The target is a response regulator receiver protein from Verrucomicrobiota, and the sequence shown may be one domain of a longer protein. Receiver domains of this kind typically pass on signals in bacteria by accepting a phosphoryl group. The binder is a nanobody, and both chains are numbered sequentially as shown, not by an antibody scheme.

Target sequence: MTETKTNCSHPVKNSGALIYVVDDEPMLLELATVILEPQGHNIKSFRDPEVALQTYAKANPKPAVLITDYAMHTMNGMELIEQFRRIDPNQKILLVSGTVGEDIFQNAPAKPDHFLAKPYQASELIDVVASLLKQQPR

Starting nanobody, the first current lead: QVQLQESGGGLVQAGGSLRLSCAVSGIILSFYIMYWYRQAPGKQRELVAIIFRNGETAYADSAKGRFTISRDNTKNTVYLQMDNLKPEDTAVYYCNAYRSFRDYWGQGTQVTVSS

The two are predicted to dock like this:
Amino acid sequence: MTETKTNCSHPVKNSGALIYVVDDEPMLLELATVILEPQGHNIKSFRDPEVALQTYAKANPKPAVLITDYAMHTMNGMELIEQFRRIDPNQKILLVSGTVGEDIFQNAPAKPDHFLAKPYQASELIDVVASLLKQQPR
Amino acid sequence: QVQLQESGGGLVQAGGSLRLSCAVSGIILSFYIMYWYRQAPGKQRELVAIIFRNGETAYADSAKGRFTISRDNTKNTVYLQMDNLKPEDTAVYYCNAYRSFRDYWGQGTQVTVSS
């Protein structure tokens, strides 16, 4: 009695979405990576939001989703959202934060498409990213 | 206060070149991300080029290979060199400085490319 399913674990080249993750805490970048890569996504991680912005400005293709923390040095997540939206107004964006709630962006010039409070469960991150990938352009 | 003044626009035939300048006062240029935008009649303003604080540059697809953004921090001036101009490049060109939600715009300079 047996069956062996061959799980062909190709490197994830073209089977998932390209996702940028921006957080100045390296452990949180790794956490997001280990949660999302098994879903088939290609993760590009950034500790420095301005480097993320420079990379984004040159990228072709652009990432399907940006995931950014709020509390970062040099440029907070809301500033980064505004800058990404200057380059592509339709960019899908998830804001993650443990220190602020959704009320911080009530009057912001650019709002995230979704907000996720820290700490979060792996399933929460997986589900919100899947939801964002299905949404219509802004 | 803060002032951005574009210059160097004008009428040029297709295939020609123009160099736009943005003279900046009231801020230290190297602390800002600098942009060129353009707006054709009846259209939304669109991004053309970026120069980041560290000097890295990026371009909209319509500008790649034809336009070059640069800056001279000692003259506090940003430039847009526009080569191989096409009629679809006709627009008002705006200089923009951004840092920490401080968002400064020039009044624009007209570029007209005739066939």

The nanobody sits mainly on target helices, at E50, L53, Q54, A57, K58, E79, E82, Q83, R86 and I87, with loop residues T74 and M75 alongside. The site therefore mixes acidic, basic, polar and greasy patches. Interfaces here are model-generated, and binding effects are predicted by scoring them; nothing is measured.

Problem: Could you possibly give me your verdict on Y35R + S100G: a help, a hindrance, or neither for binding the target?

Solution: A hindrance, and a large one by prediction, so the current lead stays. Binder Y35, in CDR1, hydrogen-bonds target Q83, while S100, in CDR3, hydrogen-bonds target E79. With both edits, the model finds no placement it trusts, so the new contacts can't be read. Arginine probably suits position 35 poorly because it adds positive charge to a site that already holds target R86.

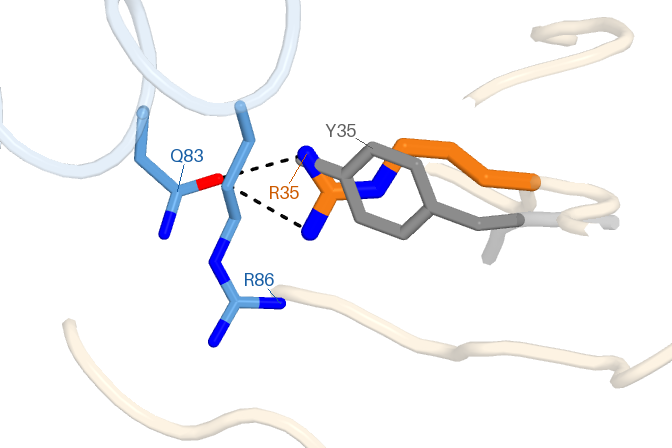
Y35R on the binder, with the old side chain gray, the new one orange, and target residues Q83 and R86 blue. Here and below, any dashes link polar atoms that lie close in one sampled model; a bond that most other predictions lack is treated as absent in the text.

Problem: Will the target be bound less tightly after L29S + E56Q + S100P?

Solution: No, more tightly, by a plain predicted margin, and this mutant becomes the current lead. Position 29, in CDR1, has no lasting target contact before or after. In CDR2, E56 gives up its salt bridge with target K58; Q56 instead hydrogen-bonds the backbone of Q54 and rests against Q54 and K58. In CDR3, S100 loses its hydrogen bond to E79, but P100 lies against T74 and M75. Binder Y32 also gains contact with E50 and M75, while I50, A58 and F101 each lose one. Proline's nonpolar surface plausibly suits M75, though the edits aren't separated.

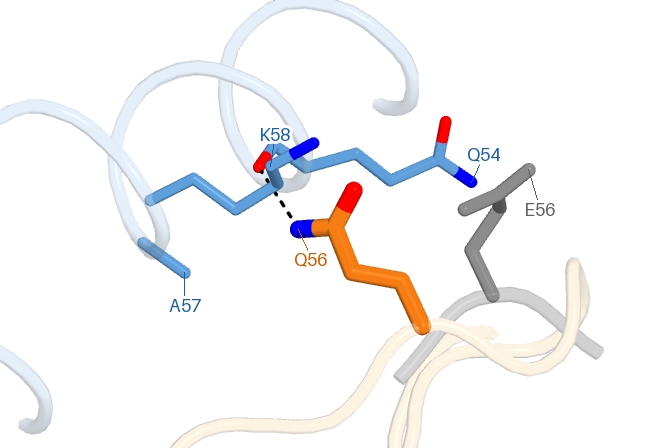
E56Q on the binder, shown with target residues Q54, A57 and K58.

Problem: Is Y35F + I50L a gain-of-affinity substitution?

Solution: No, it reduces predicted affinity by a large margin, and the current lead is kept. There, Y35 hydrogen-bonds target Q83 and lies against R86, while I50, in CDR2, only grazes I87. The mutant has no reliable modelled placement. Phenylalanine keeps the ring at 35 but lacks the hydroxyl, so it can't replace tyrosine's hydrogen bond; that may be part of the cost.

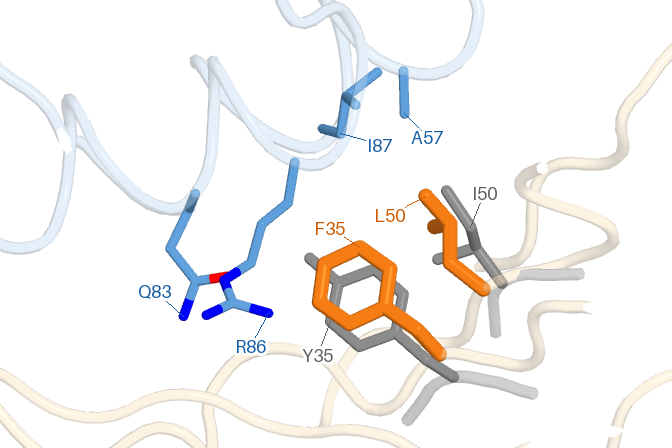
Y35F and I50L on the binder, with target residues A57, Q83, R86 and I87.

Problem: Is binding gained or reduced with N96G + F101M?

Solution: Reduced, and heavily, according to the prediction; the current lead doesn't change. Both residues are in CDR3. N96 hydrogen-bonds target R86, while F101 rests on E79 and hydrogen-bonds it through its own backbone. The model can't place the mutant with confidence. Glycine has no side chain with which to replace asparagine's polar contact, a likely weakness, but the share due to F101M is unknown.

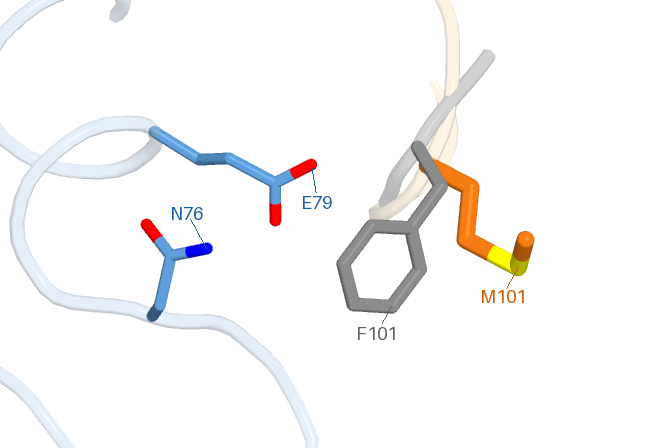
F101M on the binder, laid onto the earlier design's pose, with target residues N76 and E79.

Problem: Does N54S + Q56D + P100R reduce the binder's affinity for the target?

Solution: Yes, affinity seems to decrease, plainly but not drastically in the prediction, so the current lead holds. In CDR2, N54 loses its hydrogen bond to target Q54, with S54 making only slight contact. D56 swaps Q56's contacts with Q54 for a salt bridge to K58. In CDR3, R100 leaves T74 and M75 and merely brushes E79. The likeliest reason is that a charged arginine is a poor stand-in for proline beside M75, though N54S may matter too.

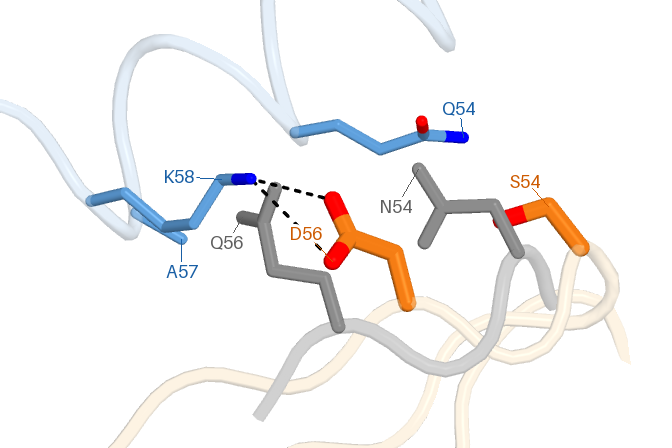
Q56D and N54S on the binder, with target residues Q54, A57 and K58.

Problem: Is the Y32D + Y35F + A58F variant a weaker or stronger partner for the target?

Solution: Weaker, it appears, and by a large predicted margin; the current lead remains. In it, Y32 covers target E50 and M75, Y35 hydrogen-bonds Q83 and touches R86, and A58, in CDR2, makes light contact with A57. No dependable interface emerges for the mutant. Aspartate at 32 would bring negative charge towards E50, which is a plausible fault, but the three edits can't be told apart.

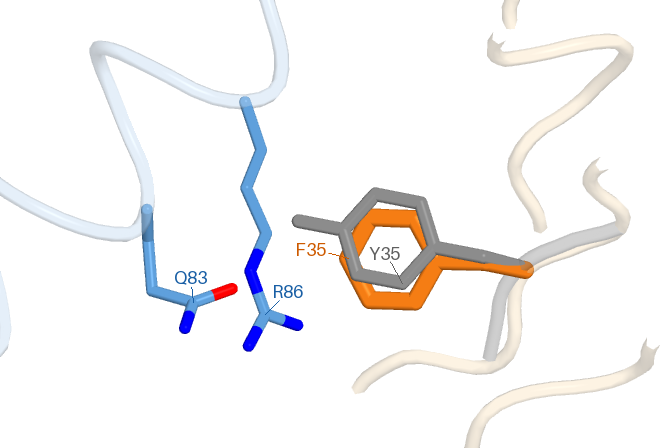
Y35F on the binder, laid onto the earlier design's pose, with target residues Q83 and R86.

Problem: Could you possibly give me your verdict on Y32F + Y35F + Y98F: a help, a hindrance, or neither for binding the target?

Solution: A hindrance, with a large predicted loss, and the current lead carries on. Its Y32 touches target E50 and M75, its Y35 hydrogen-bonds Q83 and touches R86, and its Y98, in CDR3, covers M75 and Q83. The modelled mutant has no trustworthy placement. All three rings survive while all three hydroxyls go, so the loss suggests that aromatic bulk alone isn't enough here.

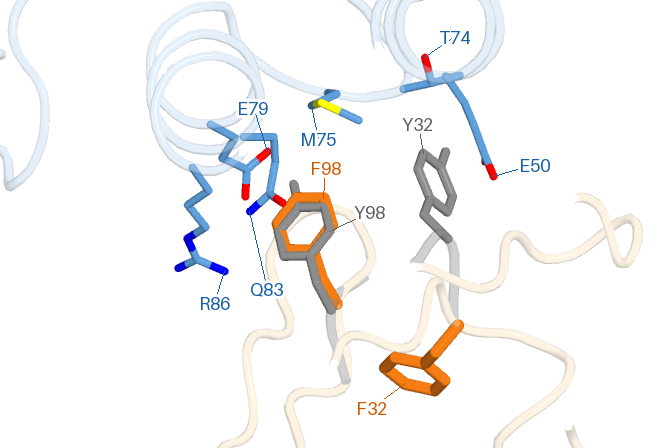
Y98F and Y32F on the binder, with target residues E50, T74, M75, E79, Q83 and R86.

Problem: Will the target be bound less tightly after Y32L + Q56S + Y98R?

Solution: Yes, much less tightly, the prediction says, so the current lead is unchanged. This mutant alters Y32 beside target E50 and M75, Q56 at Q54 and K58, and Y98 against M75 and Q83. Its replacement contacts are too uncertain to describe. Two aromatic side chains disappear at once, which probably hurts, but Q56S can't be excluded as a contributor.

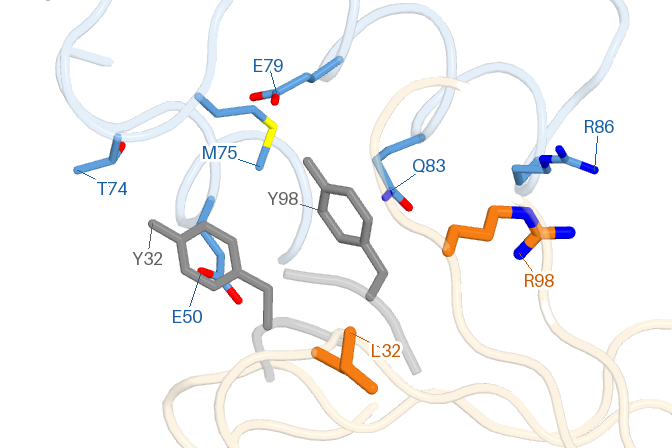
Y98R and Y32L on the binder, with target residues E50, T74, M75, E79, Q83 and R86.

Problem: Is F52Y + F101S a gain-of-affinity substitution?

Solution: No, it greatly reduces affinity in the prediction, and the current lead stands. F52, in CDR2, lies against target L53, Q54 and A57; F101 touches E79 and bonds to it through its backbone. The mutant's interface isn't modelled with confidence. Tyrosine adds a polar hydroxyl to a ring that sits by nonpolar L53 and A57, a possible mismatch, though F101S shares the blame to an unknown degree.

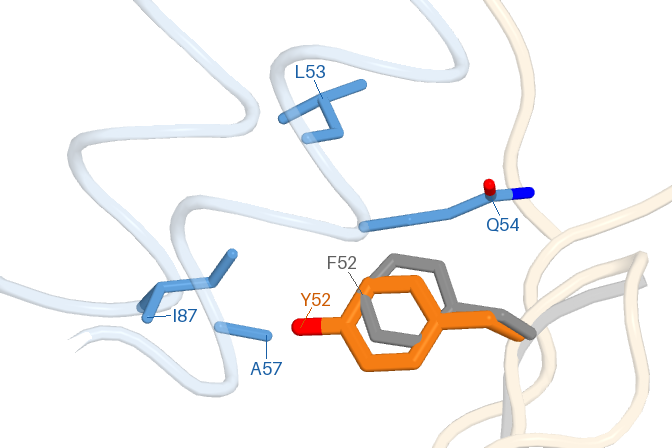
F52Y on the binder, laid onto the earlier design's pose, with target residues L53, Q54, A57 and I87.

Problem: Is binding gained or reduced with R53M + F101A?

Solution: Reduced, and by a large predicted amount; the current lead stays in place. In CDR2, R53 has a salt bridge with target E50, and M53 has only a faint contact there. A101 loses F101's contacts with E79 altogether. L47 and I50 pick up I87, and Q56 now hydrogen-bonds K58 instead of the Q54 backbone, yet Y32 loses E50. Methionine is uncharged and can't pair with E50, which probably accounts for some of the loss.

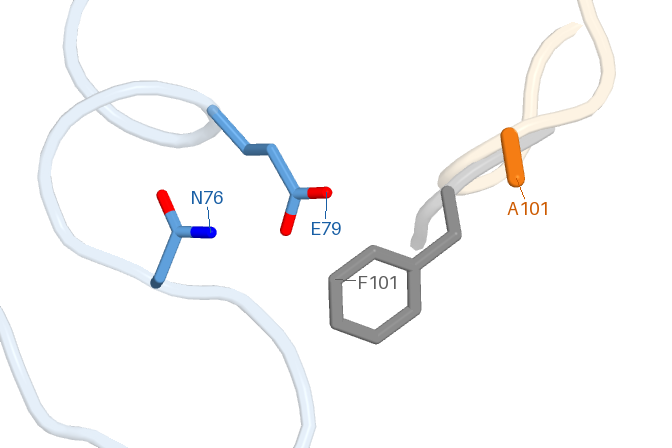
F101A on the binder, with target residues N76 and E79.

Problem: Does R53S + F101L reduce the binder's affinity for the target?

Solution: Yes, affinity seems to decrease, a plain predicted loss, and the current lead goes on. S53 has only a trace of contact with target E50, and L101 likewise with E79. L47 and I50 gain I87, and A58 gains A57, but Y32 lets go of E50 and M75, and Y35 of R86. As with methionine, uncharged serine can't replace arginine's charge pairing, though F101L is not tested alone.

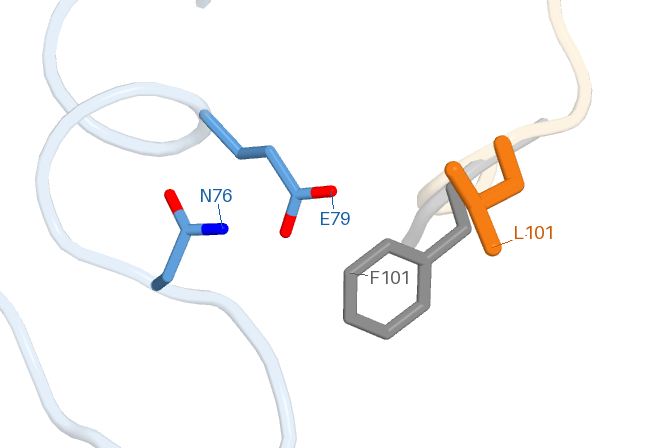
F101L on the binder, with target residues N76 and E79.

Problem: Is the A58F + P100K + F101S variant a weaker or stronger partner for the target?

Solution: Weaker, it appears, by a large predicted margin, so the current lead is retained. There, A58 lightly meets target A57, P100 covers T74 and M75, and F101 touches E79 while bonding to it through its backbone. The mutant yields no interface clear enough to read. Phenylalanine is far bulkier than alanine and may crowd position 58, but the other two edits could be equally to blame.

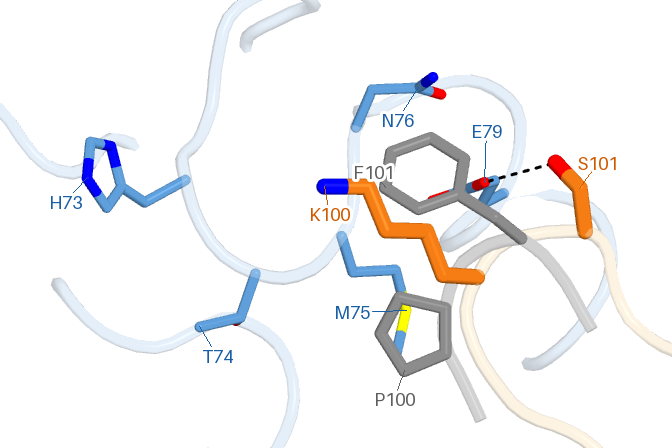
F101S and P100K on the binder, with target residues H73, T74, M75, N76 and E79.

Problem: Could you possibly give me your verdict on Q56D + F101K: a help, a hindrance, or neither for binding the target?

Solution: A help, plainly so in the prediction, and this mutant is the new current lead. D56 gives up Q56's contacts with target Q54 but forms a salt bridge with K58. K101 loses F101's side-chain contact with E79 yet keeps the backbone hydrogen bond. Elsewhere, Y37 hydrogen-bonds the backbone of R86, I50 reaches I87, and A58 meets A57. Opposite charges at D56 and K58 plausibly help; how much F101K adds is unresolved.

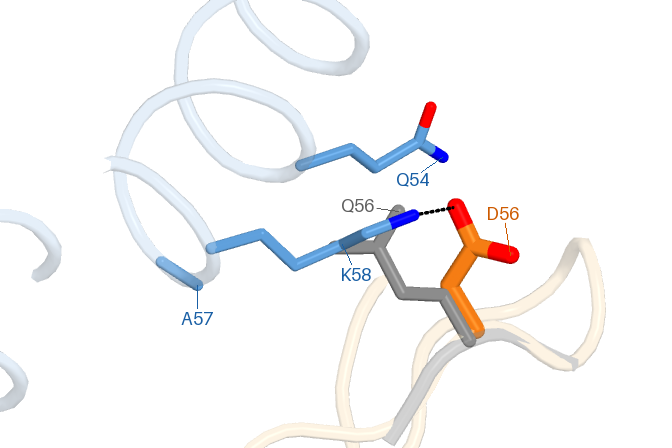
Q56D on the binder, with target residues Q54, A57 and K58.

Problem: Will the target be bound less tightly after Y35Q + Y98H + P100D?

Solution: Yes, far less tightly by prediction, and the current lead is untouched. In it, Y35 hydrogen-bonds target Q83 and touches R86, Y98 hydrogen-bonds E79 and covers Q83, and P100 lies on T74 and M75. The mutant can't be placed reliably. Aspartate puts a charge where proline offers a nonpolar surface to M75, a likely drawback, but the tyrosine edits may cost as much.

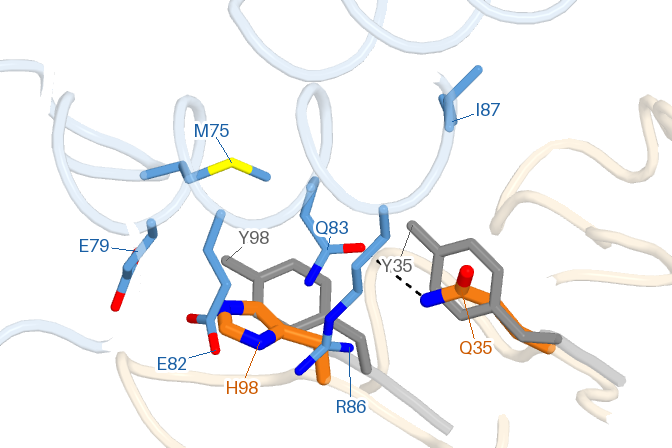
Y98H and Y35Q on the binder, with target residues M75, E79, E82, Q83, R86 and I87.

Problem: Is Y32D + N54G a gain-of-affinity substitution?

Solution: No, it reduces predicted affinity by a large margin, so the current lead is kept. Y32 covers target E50 and M75, and N54 hydrogen-bonds Q54; neither replacement has a contact the model can vouch for. Glycine has no side chain to take over asparagine's hydrogen bond, a probable loss, while Y32D again brings negative charge towards E50.

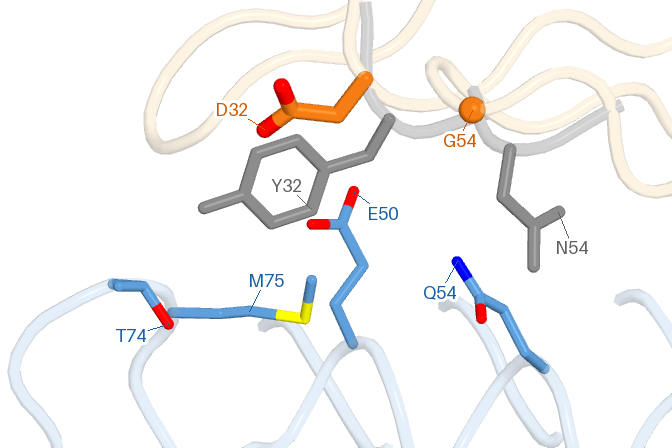
Y32D and N54G on the binder, with target residues E50, Q54, T74 and M75.

The overall best is the Q56D + F101K mutant, which differs from the start by L29S, E56D, S100P and F101K. It is predicted to bind far better than the start, with moderate confidence in its interface.

Final nanobody: QVQLQESGGGLVQAGGSLRLSCAVSGIISSFYIMYWYRQAPGKQRELVAIIFRNGDTAYADSAKGRFTISRDNTKNTVYLQMDNLKPEDTAVYYCNAYRPKRDYWGQGTQVTVSS

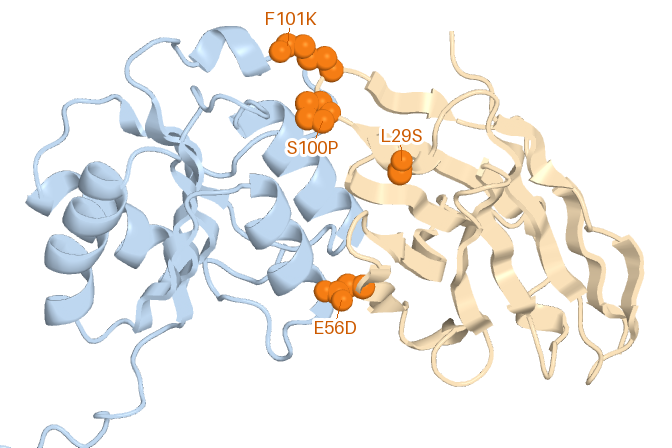
The whole final complex, with the target pale blue, the binder pale orange, and the side chains that differ from the start as orange spheres.

So what does this target want from a binder? The predictions favor tyrosines at 32, 35 and 98, with both ring and hydroxyl: every replacement tried there comes with a loss, though always alongside other edits. They favor a flat aromatic, F52, over L53 and A57, and arginine at 53 to pair with E50. Polar asparagines at 54 and 96 answer Q54 and R86.

At 56, aspartate looks good opposite K58, but it also appears in a losing mutant, so it doesn't rescue poor partners. At 100, proline suits T74 and M75; arginine, lysine and aspartate all accompany losses. At 101, lysine is the only replacement in an improved mutant, and keeping the backbone bond to E79 may matter more than a greasy side chain. What to avoid, then, is negative charge near E50, bulk at 58, and trading away the polar groups that meet Q54, Q83 and R86. Since most edits travel together, each of these remains a leaning, not a proof.